# Shaping a minibinder against an antitoxin domain

How can a binder cover a hydrophobic patch ringed by arginines, a lysine and acidic side chains? The patch favors burial, while the charges need water or a partner. This is the problem posed by the Antitoxin Xre/MbcA/ParS-like toxin-binding domain-containing protein from Pseudomonadota. All structures here are computer models, and all binding effects are predicted from them rather than measured.

Target sequence: MYSDKSAGQVDRSRIGKMLITLFDHWKLSTIEQLSLLGLSKDNRAALSKYRNGQPLANDRDKLERAGILLGIHKSLRLLFPYNRDMTYAWMSQPNKAFDGQSPVELIDRQGMIGMYMVRAYLDVQRGR

Starting binder, 65 residues: DELLLAIVLLEVYFVAMEEGELSKEEFKEGVKYLRKKFKKYGSKESEKELNEFEKEYKKYIKEKQ

Co-folded model of the target and the binder:
Amino acid sequence: MYSDKSAGQVDRSRIGKMLITLFDHWKLSTIEQLSLLGLSKDNRAALSKYRNGQPLANDRDKLERAGILLGIHKSLRLLFPYNRDMTYAWMSQPNKAFDGQSPVELIDRQGMIGMYMVRAYLDVQRGR
Amino acid sequence: DELLLAIVLLEVYFVAMEEGELSKEEFKEGVKYLRKKFKKYGSKESEKELNEFEKEYKKYIKEKQ
């Protein structure tokens, strides 16, 4: 039987891989990917390690970032169920609701606050 | 935080489904695991989200044939 610690590592490895997959679809630069994960711009190696299965760090900041980013994608897919390319492109599209910034730019500039603003916007769009 | 991790994992399963990277076996085991976690921590909102994911999976499988 696997220990609780081992099970958590498998789960967090999957989280890391899916985040990197999502960033690839959003066509984020390396610097943007690091920014969205709250990682130093000098820590490019961490992205490669997550792509290769390194578990996402078991701390609340990383888990909250992951949840919001993956949740943003889910919201976009539910809003645009027949246009996957639109959902990916939306993250880099200037948006009047964000004073002409794209969602990625907003998050890059405002960190977690930016992430919550994007989520709240999408919650309204879904009637939530 | 065990609940937070489970919530995030549910979102991961949704993305994995859309990427064609969630097998039928993984779906079954994942739903079973997540339902246990959400019931253990008493999160009704998370159970509702899991039910929604199951509905989306059924639609996804039909469309993929």

Mutations are always in the binder, and three-letter residue names refer to the target unless marked otherwise. Each trial alters the current lead, the best design so far.

## 1. Positions 5, 16 and 64

What comes of changing leucine 5 to isoleucine, alanine 16 to glutamate and lysine 64 to asparagine? The first two, on helix 1, only graze the target, and the lysine has no steady partner.

The modelled interaction gets stronger, making this the current lead. Isoleucine settles against Leu63, while glutamate touches Met18 and takes over a salt bridge to Arg14 from binder Glu26. Either could explain the gain.

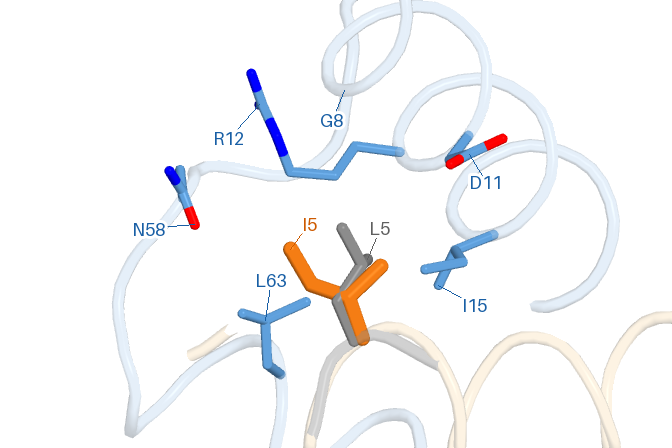
Leucine 5 to isoleucine near Ile15 and Leu63, with the old side chain gray, the new orange and target residues blue. Each close-up shows one of several predicted models, with close polar atoms joined by dashes; some don't hold up in repeat predictions, and the text doesn't count them.

## 2. Positions 4, 9 and 56

How about leucine 4 to glutamate, leucine 9 to phenylalanine and glutamate 56 to lysine? Position 4 rests on Arg60 and Leu63, position 9 on Asp11, and position 56 on Leu78.

The variant comes out far behind in the prediction. It cannot be placed reliably on the target, so contacts offer no explanation.

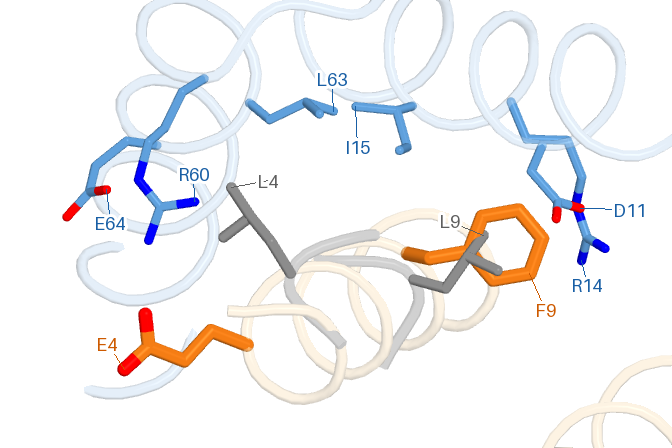
Leucine 4 to glutamate and leucine 9 to phenylalanine, overlaid on the earlier pose near Asp11, Arg60 and Leu63.

## 3. Position 16

What does glutamate 16 to phenylalanine do, where the acid pairs with Arg14 and touches Met18?

The predicted effect is strongly negative, and no dependable binding arrangement emerges. The ring cannot form the salt bridge and may be too bulky here.

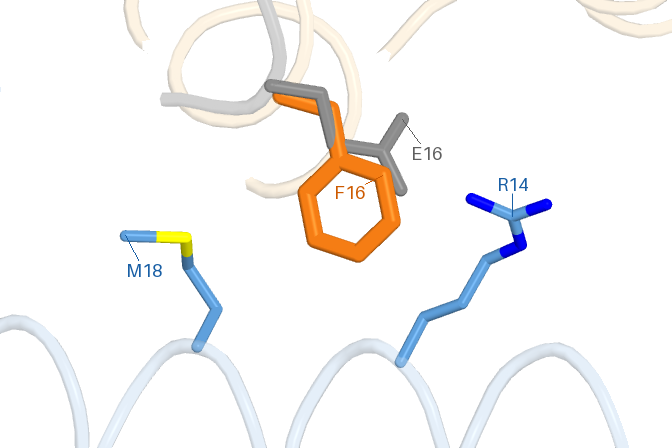
Glutamate 16 to phenylalanine beside Arg14 and Met18.

## 4. Position 4

What follows from leucine 4 to arginine, where helix 1 lies against Arg60 and Leu63?

The modelled interaction gets weaker. Arginine keeps both contacts and pairs with Glu64, but repulsion from nearby Arg60 probably outweighs that gain.

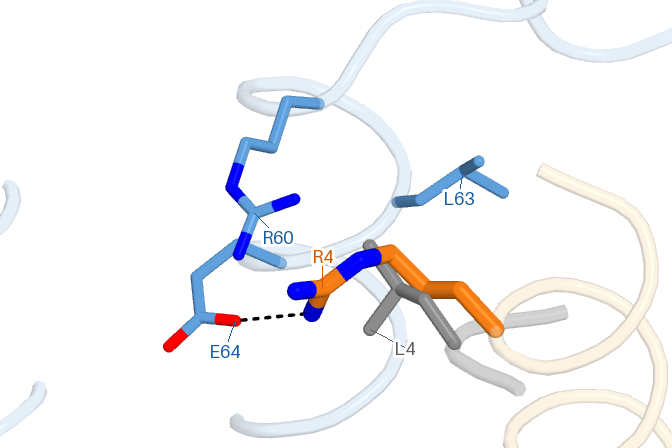
Leucine 4 to arginine among Arg60, Leu63 and Glu64.

## 5. Positions 11, 16 and 49

What happens with glutamate 11 to methionine, glutamate 16 to lysine and glutamate 49 to lysine? Positions 11 and 49 pair with Lys74, and position 16 with Arg14.

The prediction puts this far behind. Methionine meets Gly67 and Leu70, and lysine 16 still touches Met18, but all three salt bridges disappear. Added positive charge probably suits this basic surface poorly.

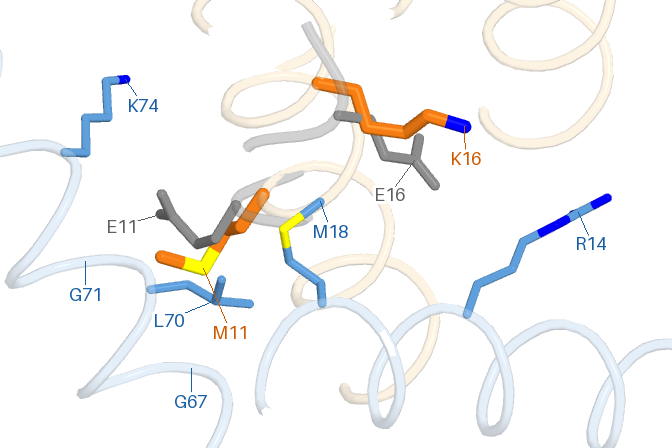
Glutamate 11 to methionine and glutamate 16 to lysine, with Arg14, Leu70 and Lys74.

## 6. Positions 11, 14 and 22

How do glutamate 11 to tyrosine, phenylalanine 14 to aspartate and leucine 22 to aspartate fare? The glutamate pairs with Lys74, the ring covers His73, Lys74 and Arg77, and the loop leucine brushes Arg14.

Their predicted effect is negative. Tyrosine lies along Leu70, Gly71 and Lys74, and aspartate 14 pairs with Arg77. Lys74 loses both its salt bridges, which may contribute.

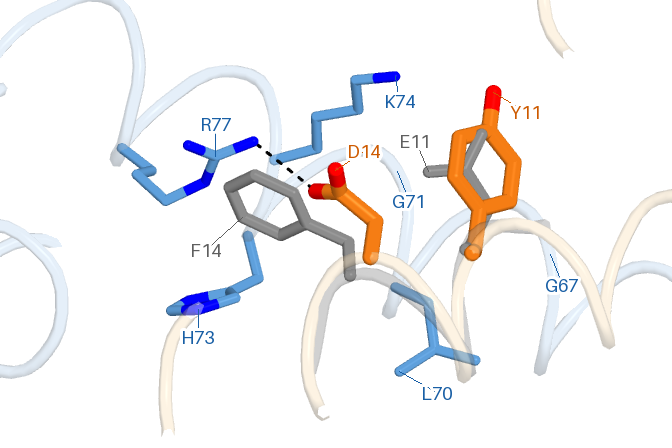
Glutamate 11 to tyrosine and phenylalanine 14 to aspartate near Leu70, Lys74 and Arg77.

## 7. Position 18

What about glutamate 18 to proline, late in helix 1? The glutamate pairs with Arg77 and forms hydrogen bonds with His73 and Arg84.

The modelled interaction becomes much weaker. Proline touches only Arg77, and binder Glu19 leaves His25. Lacking a backbone amide hydrogen, proline probably distorts the helix.

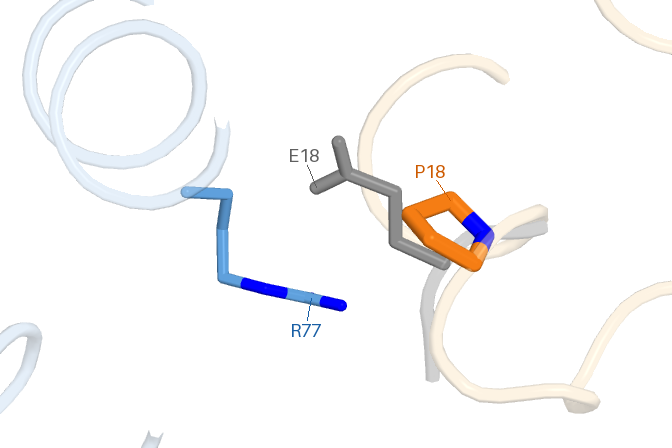
Glutamate 18 to proline beside Arg77, with the old binder overlaid on the new pose.

## 8. Positions 49 and 56

How does helix 3 take glutamate 49 to tyrosine and glutamate 56 to threonine? The first acid pairs with Lys74, and the second touches Leu78.

This design comes out behind in the prediction. Tyrosine hydrogen-bonds to Lys74, threonine finds no steady partner, and binder Glu11 loses its salt bridge. Several small losses may add up.

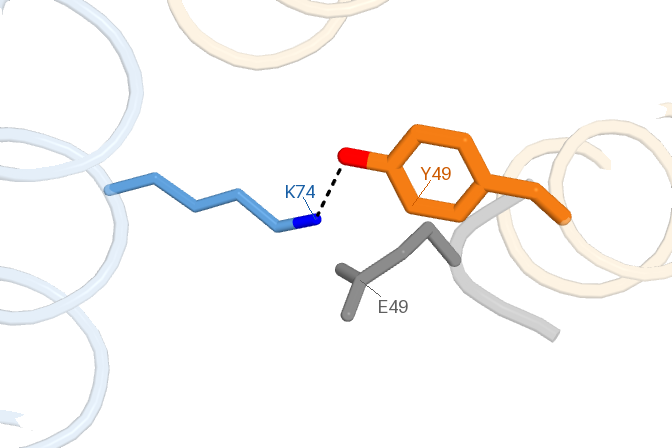
Glutamate 49 to tyrosine beside Lys74.

## 9. Positions 1 and 43

What results from two loop mutations, aspartate 1 to asparagine and serine 43 to alanine? The aspartate pairs with Arg60, while the serine has no lasting target contact.

The predicted effect is positive, and both join the current lead. Asparagine hydrogen-bonds to the side chain and backbone of Asn58 and touches Leu63. This plausibly anchors the binder's tip, though alanine could help indirectly.

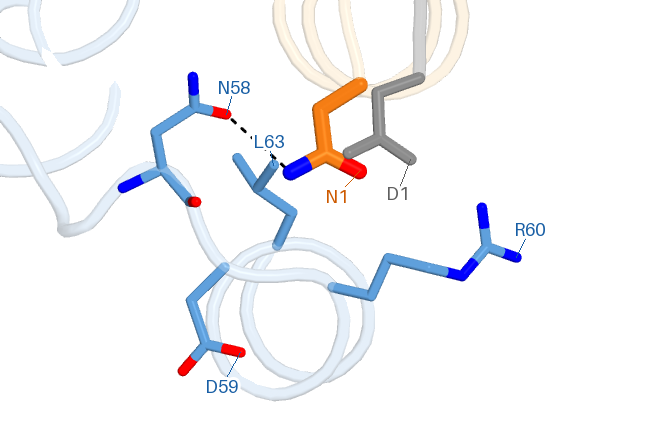
Aspartate 1 to asparagine near Asn58, Arg60 and Leu63.

## 10. Positions 15 and 61

Where do valine 15 to glutamate and isoleucine 61 to glutamate leave the design? Valine sits against Met18 and His73, while isoleucine, on helix 3, lacks steady target contact.

They leave it far behind in the prediction. Glutamate 15 bonds with His73 and Arg77, but hydrogen bonds to Tyr88 and Asp11 vanish elsewhere. Those losses, or disturbed folding around position 61, could be responsible.

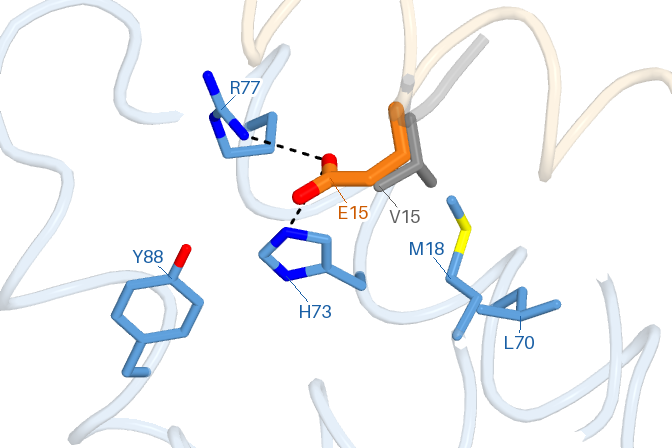
Valine 15 to glutamate among Met18, His73 and Arg77.

## 11. Position 25

What does glutamate 25 to lysine bring, at a helix 2 position without steady target contact?

The modelled interaction is essentially unchanged, and the current lead stays. Lysine finds no partner either, which probably explains the tolerance.

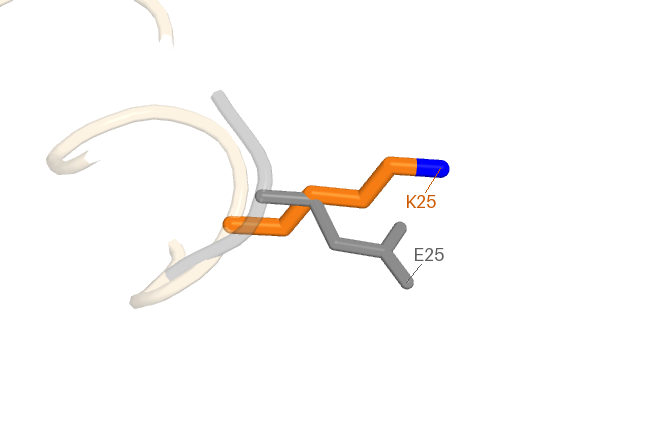
Glutamate 25 to lysine, with no target residue close enough to draw.

## 12. Positions 14 and 15

What if phenylalanine 14 to glutamate accompanies valine 15 to glutamate? The ring touches Lys74, and the valine Met18 and His73.

The prediction is about level, so neither is kept. The new acids pair with Lys74 and Arg77, while binder Glu11 and Glu49 lose their Lys74 bridges, suggesting an even trade. Glutamate 15 is thus tolerable in some settings.

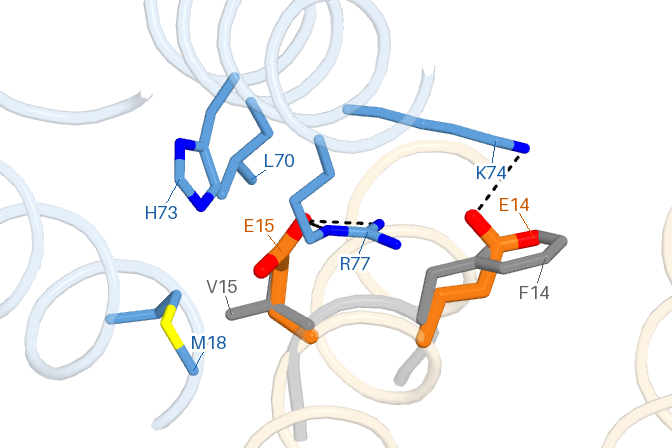
Phenylalanine 14 and valine 15, each changed to glutamate, near His73, Lys74 and Arg77.

## 13. Positions 5, 14 and 33

How do isoleucine 5 to leucine, phenylalanine 14 to lysine and tyrosine 33 to lysine play out? Isoleucine touches Asp11, Arg12 and Leu63, phenylalanine touches Lys74, and tyrosine hydrogen-bonds to Asp11.

The modelled interaction weakens. Leucine keeps the same partners and lysine 33 pairs with Asp11. Lysine 14, however, sits near Lys74, which loses two salt bridges, so repulsion is a likely cause.

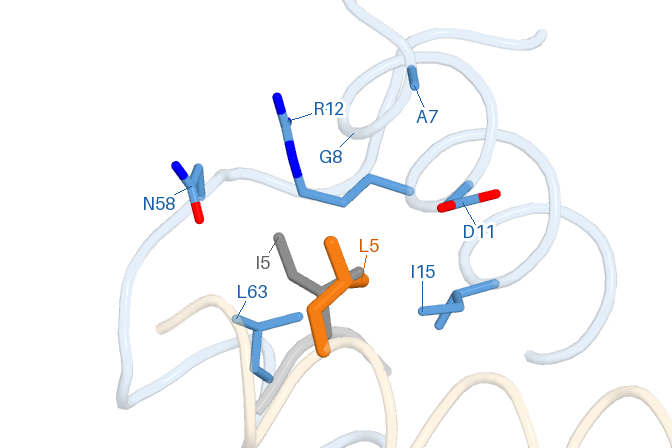
Isoleucine 5 to leucine near Asp11, Arg12 and Leu63.

## 14. Positions 8, 12 and 19

What of valine 8 to isoleucine, valine 12 to aspartate and glutamate 19 to valine? Position 8 covers Ile15, Ala66 and Gly67, position 12 meets Ile15 and Met18, and position 19 hydrogen-bonds to Tyr88.

The predicted effect is roughly neutral, leaving the current lead in place. Isoleucine adds Leu63, and valine 19 reaches Met18 and His25. Extra packing may offset the cost of an aspartate against hydrophobic residues.

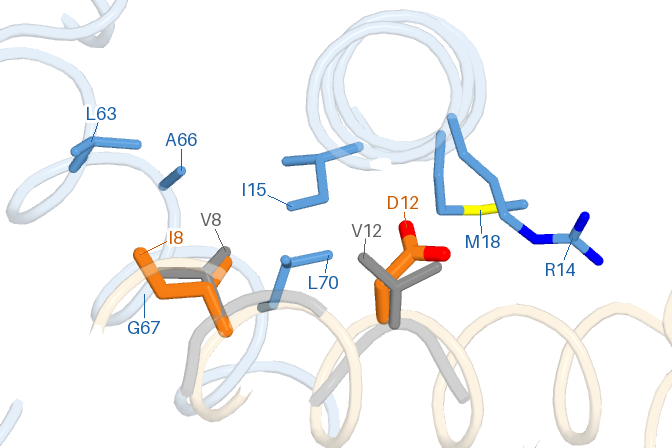
Valine 8 to isoleucine and valine 12 to aspartate near Ile15, Met18 and Leu63.

## 15. Positions 12 and 14

How does the binder respond to valine 12 to proline and phenylalanine 14 to valine? Position 12 rests on Ile15 and Met18, and position 14 on Lys74.

It falls far behind in the prediction. Proline touches Arg14, Met18 and Leu70, and valine meets Arg77, but several other helix 1 contacts disappear. A proline-induced kink is a plausible cause.

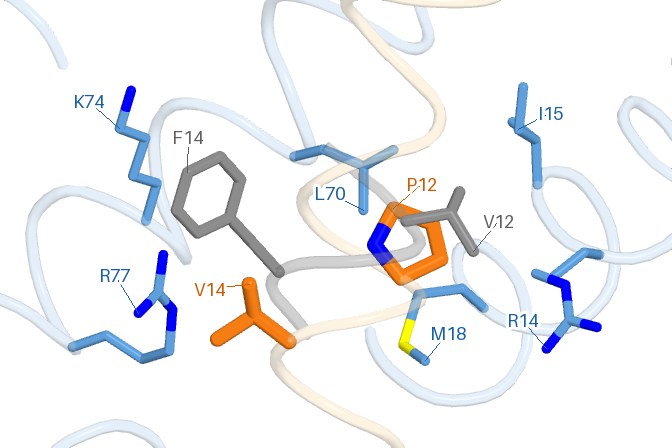
Valine 12 to proline and phenylalanine 14 to valine near Met18, Leu70 and Arg77.

## 16. Position 18

What happens with glutamate 18 to glutamine, where the acid pairs with Arg77?

The variant comes out ahead in the prediction and becomes the current lead. Glutamine lies against Lys74 and Arg77, with backbone-mediated hydrogen bonds to both, while binder Val12 and Val15 reach Leu70. The neutral amide seems to let the helix seat more closely.

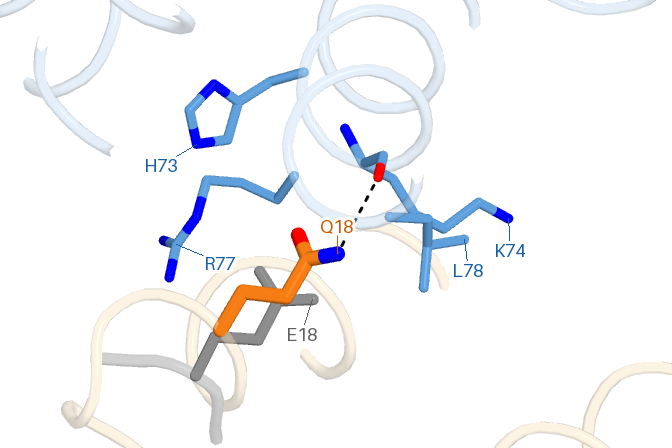
Glutamate 18 to glutamine beside Lys74 and Arg77.

## 17. Positions 1, 14 and 16

What do asparagine 1 to phenylalanine, phenylalanine 14 to tyrosine and glutamate 16 to tyrosine do together? The originals respectively hydrogen-bond to Asn58, touch Lys74 and pair with Arg14.

The modelled interaction gets far weaker. Phenylalanine 1 spreads over Asn58, Asp59, Arg60 and Leu63, and the tyrosines touch Lys74 and Met18. Ring packing apparently cannot replace the lost polar bonds.

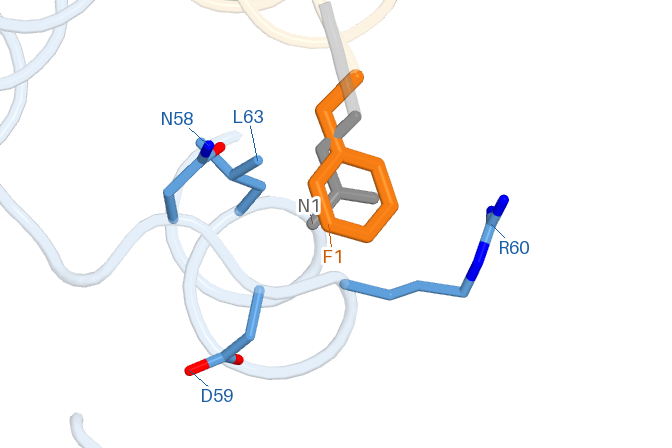
Asparagine 1 to phenylalanine near Asn58, Asp59, Arg60 and Leu63.

## 18. Positions 5, 14 and 33

How about isoleucine 5 to glutamine, phenylalanine 14 to glutamate and tyrosine 33 to serine? Isoleucine contacts Asp11, Arg12 and Leu63, phenylalanine Lys74, and tyrosine Asp11.

The predicted effect is sharply negative. Glutamine hydrogen-bonds to Gly8 and Arg12, and glutamate pairs with Lys74. Yet serine falls short of Asp11 and two binder valines leave Leu70, so lost packing may dominate.

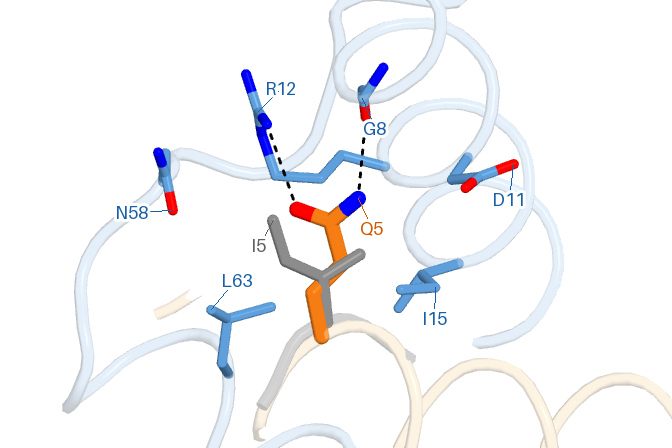
Isoleucine 5 to glutamine near Gly8, Arg12 and Leu63.

## 19. Positions 1, 12 and 26

What follows from asparagine 1 to lysine, valine 12 to isoleucine and glutamate 26 to arginine? Asparagine bonds to Asn58, valine touches Arg14, Ile15, Met18 and Leu70, and glutamate is again paired with Arg14.

A much weaker modelled interaction results. Lysine keeps the bond to Asn58's backbone, isoleucine retains only Ile15 and Met18, and arginine merely skims Asp4. Poorer fit and the lost salt bridge may both contribute.

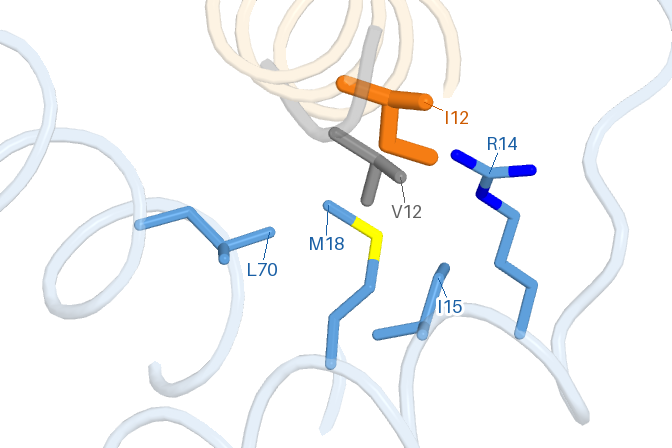
Valine 12 to isoleucine among Arg14, Ile15, Met18 and Leu70.

## What does this target want from a binder?

The best design comes from trial 16 and stands far ahead of the start in the prediction. It carries leucine 5 to isoleucine, alanine 16 to glutamate, lysine 64 to asparagine, aspartate 1 to asparagine, serine 43 to alanine and glutamate 18 to glutamine.

Final sequence: NELLIAIVLLEVYFVEMQEGELSKEEFKEGVKYLRKKFKKYGAKESEKELNEFEKEYKKYIKENQ

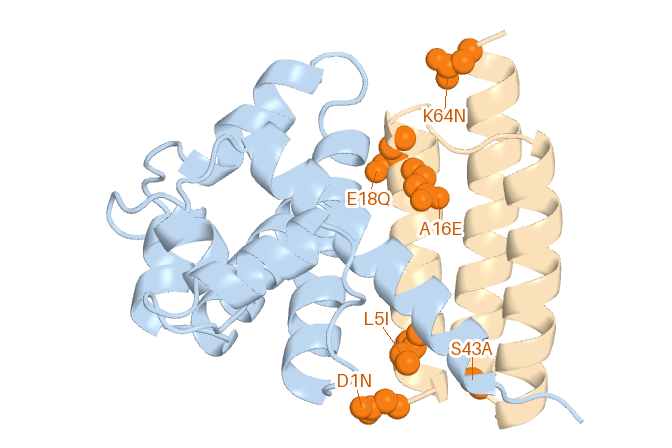
The final complex, with the target pale blue, the binder pale orange and side chains that differ from the start as orange spheres.

The predictions favor an interface carried by helix 1, with aliphatic side chains at binder positions 4, 5, 8, 12 and 15 covering Ile15, Met18, Leu63 and Leu70. Around that strip, they favor glutamate 16 facing Arg14, glutamine 18 by Lys74 and Arg77, and probably asparagine 1 by Asn58. An acid near Lys74 and tyrosine 33 against Asp11 also appear useful, though neither is tested alone.

They disfavor proline in helix 1, an aromatic ring at position 16, and positive charges facing Arg14, Arg60 or Lys74. An added salt bridge is no assurance of a predicted gain, especially when packing is lost around it.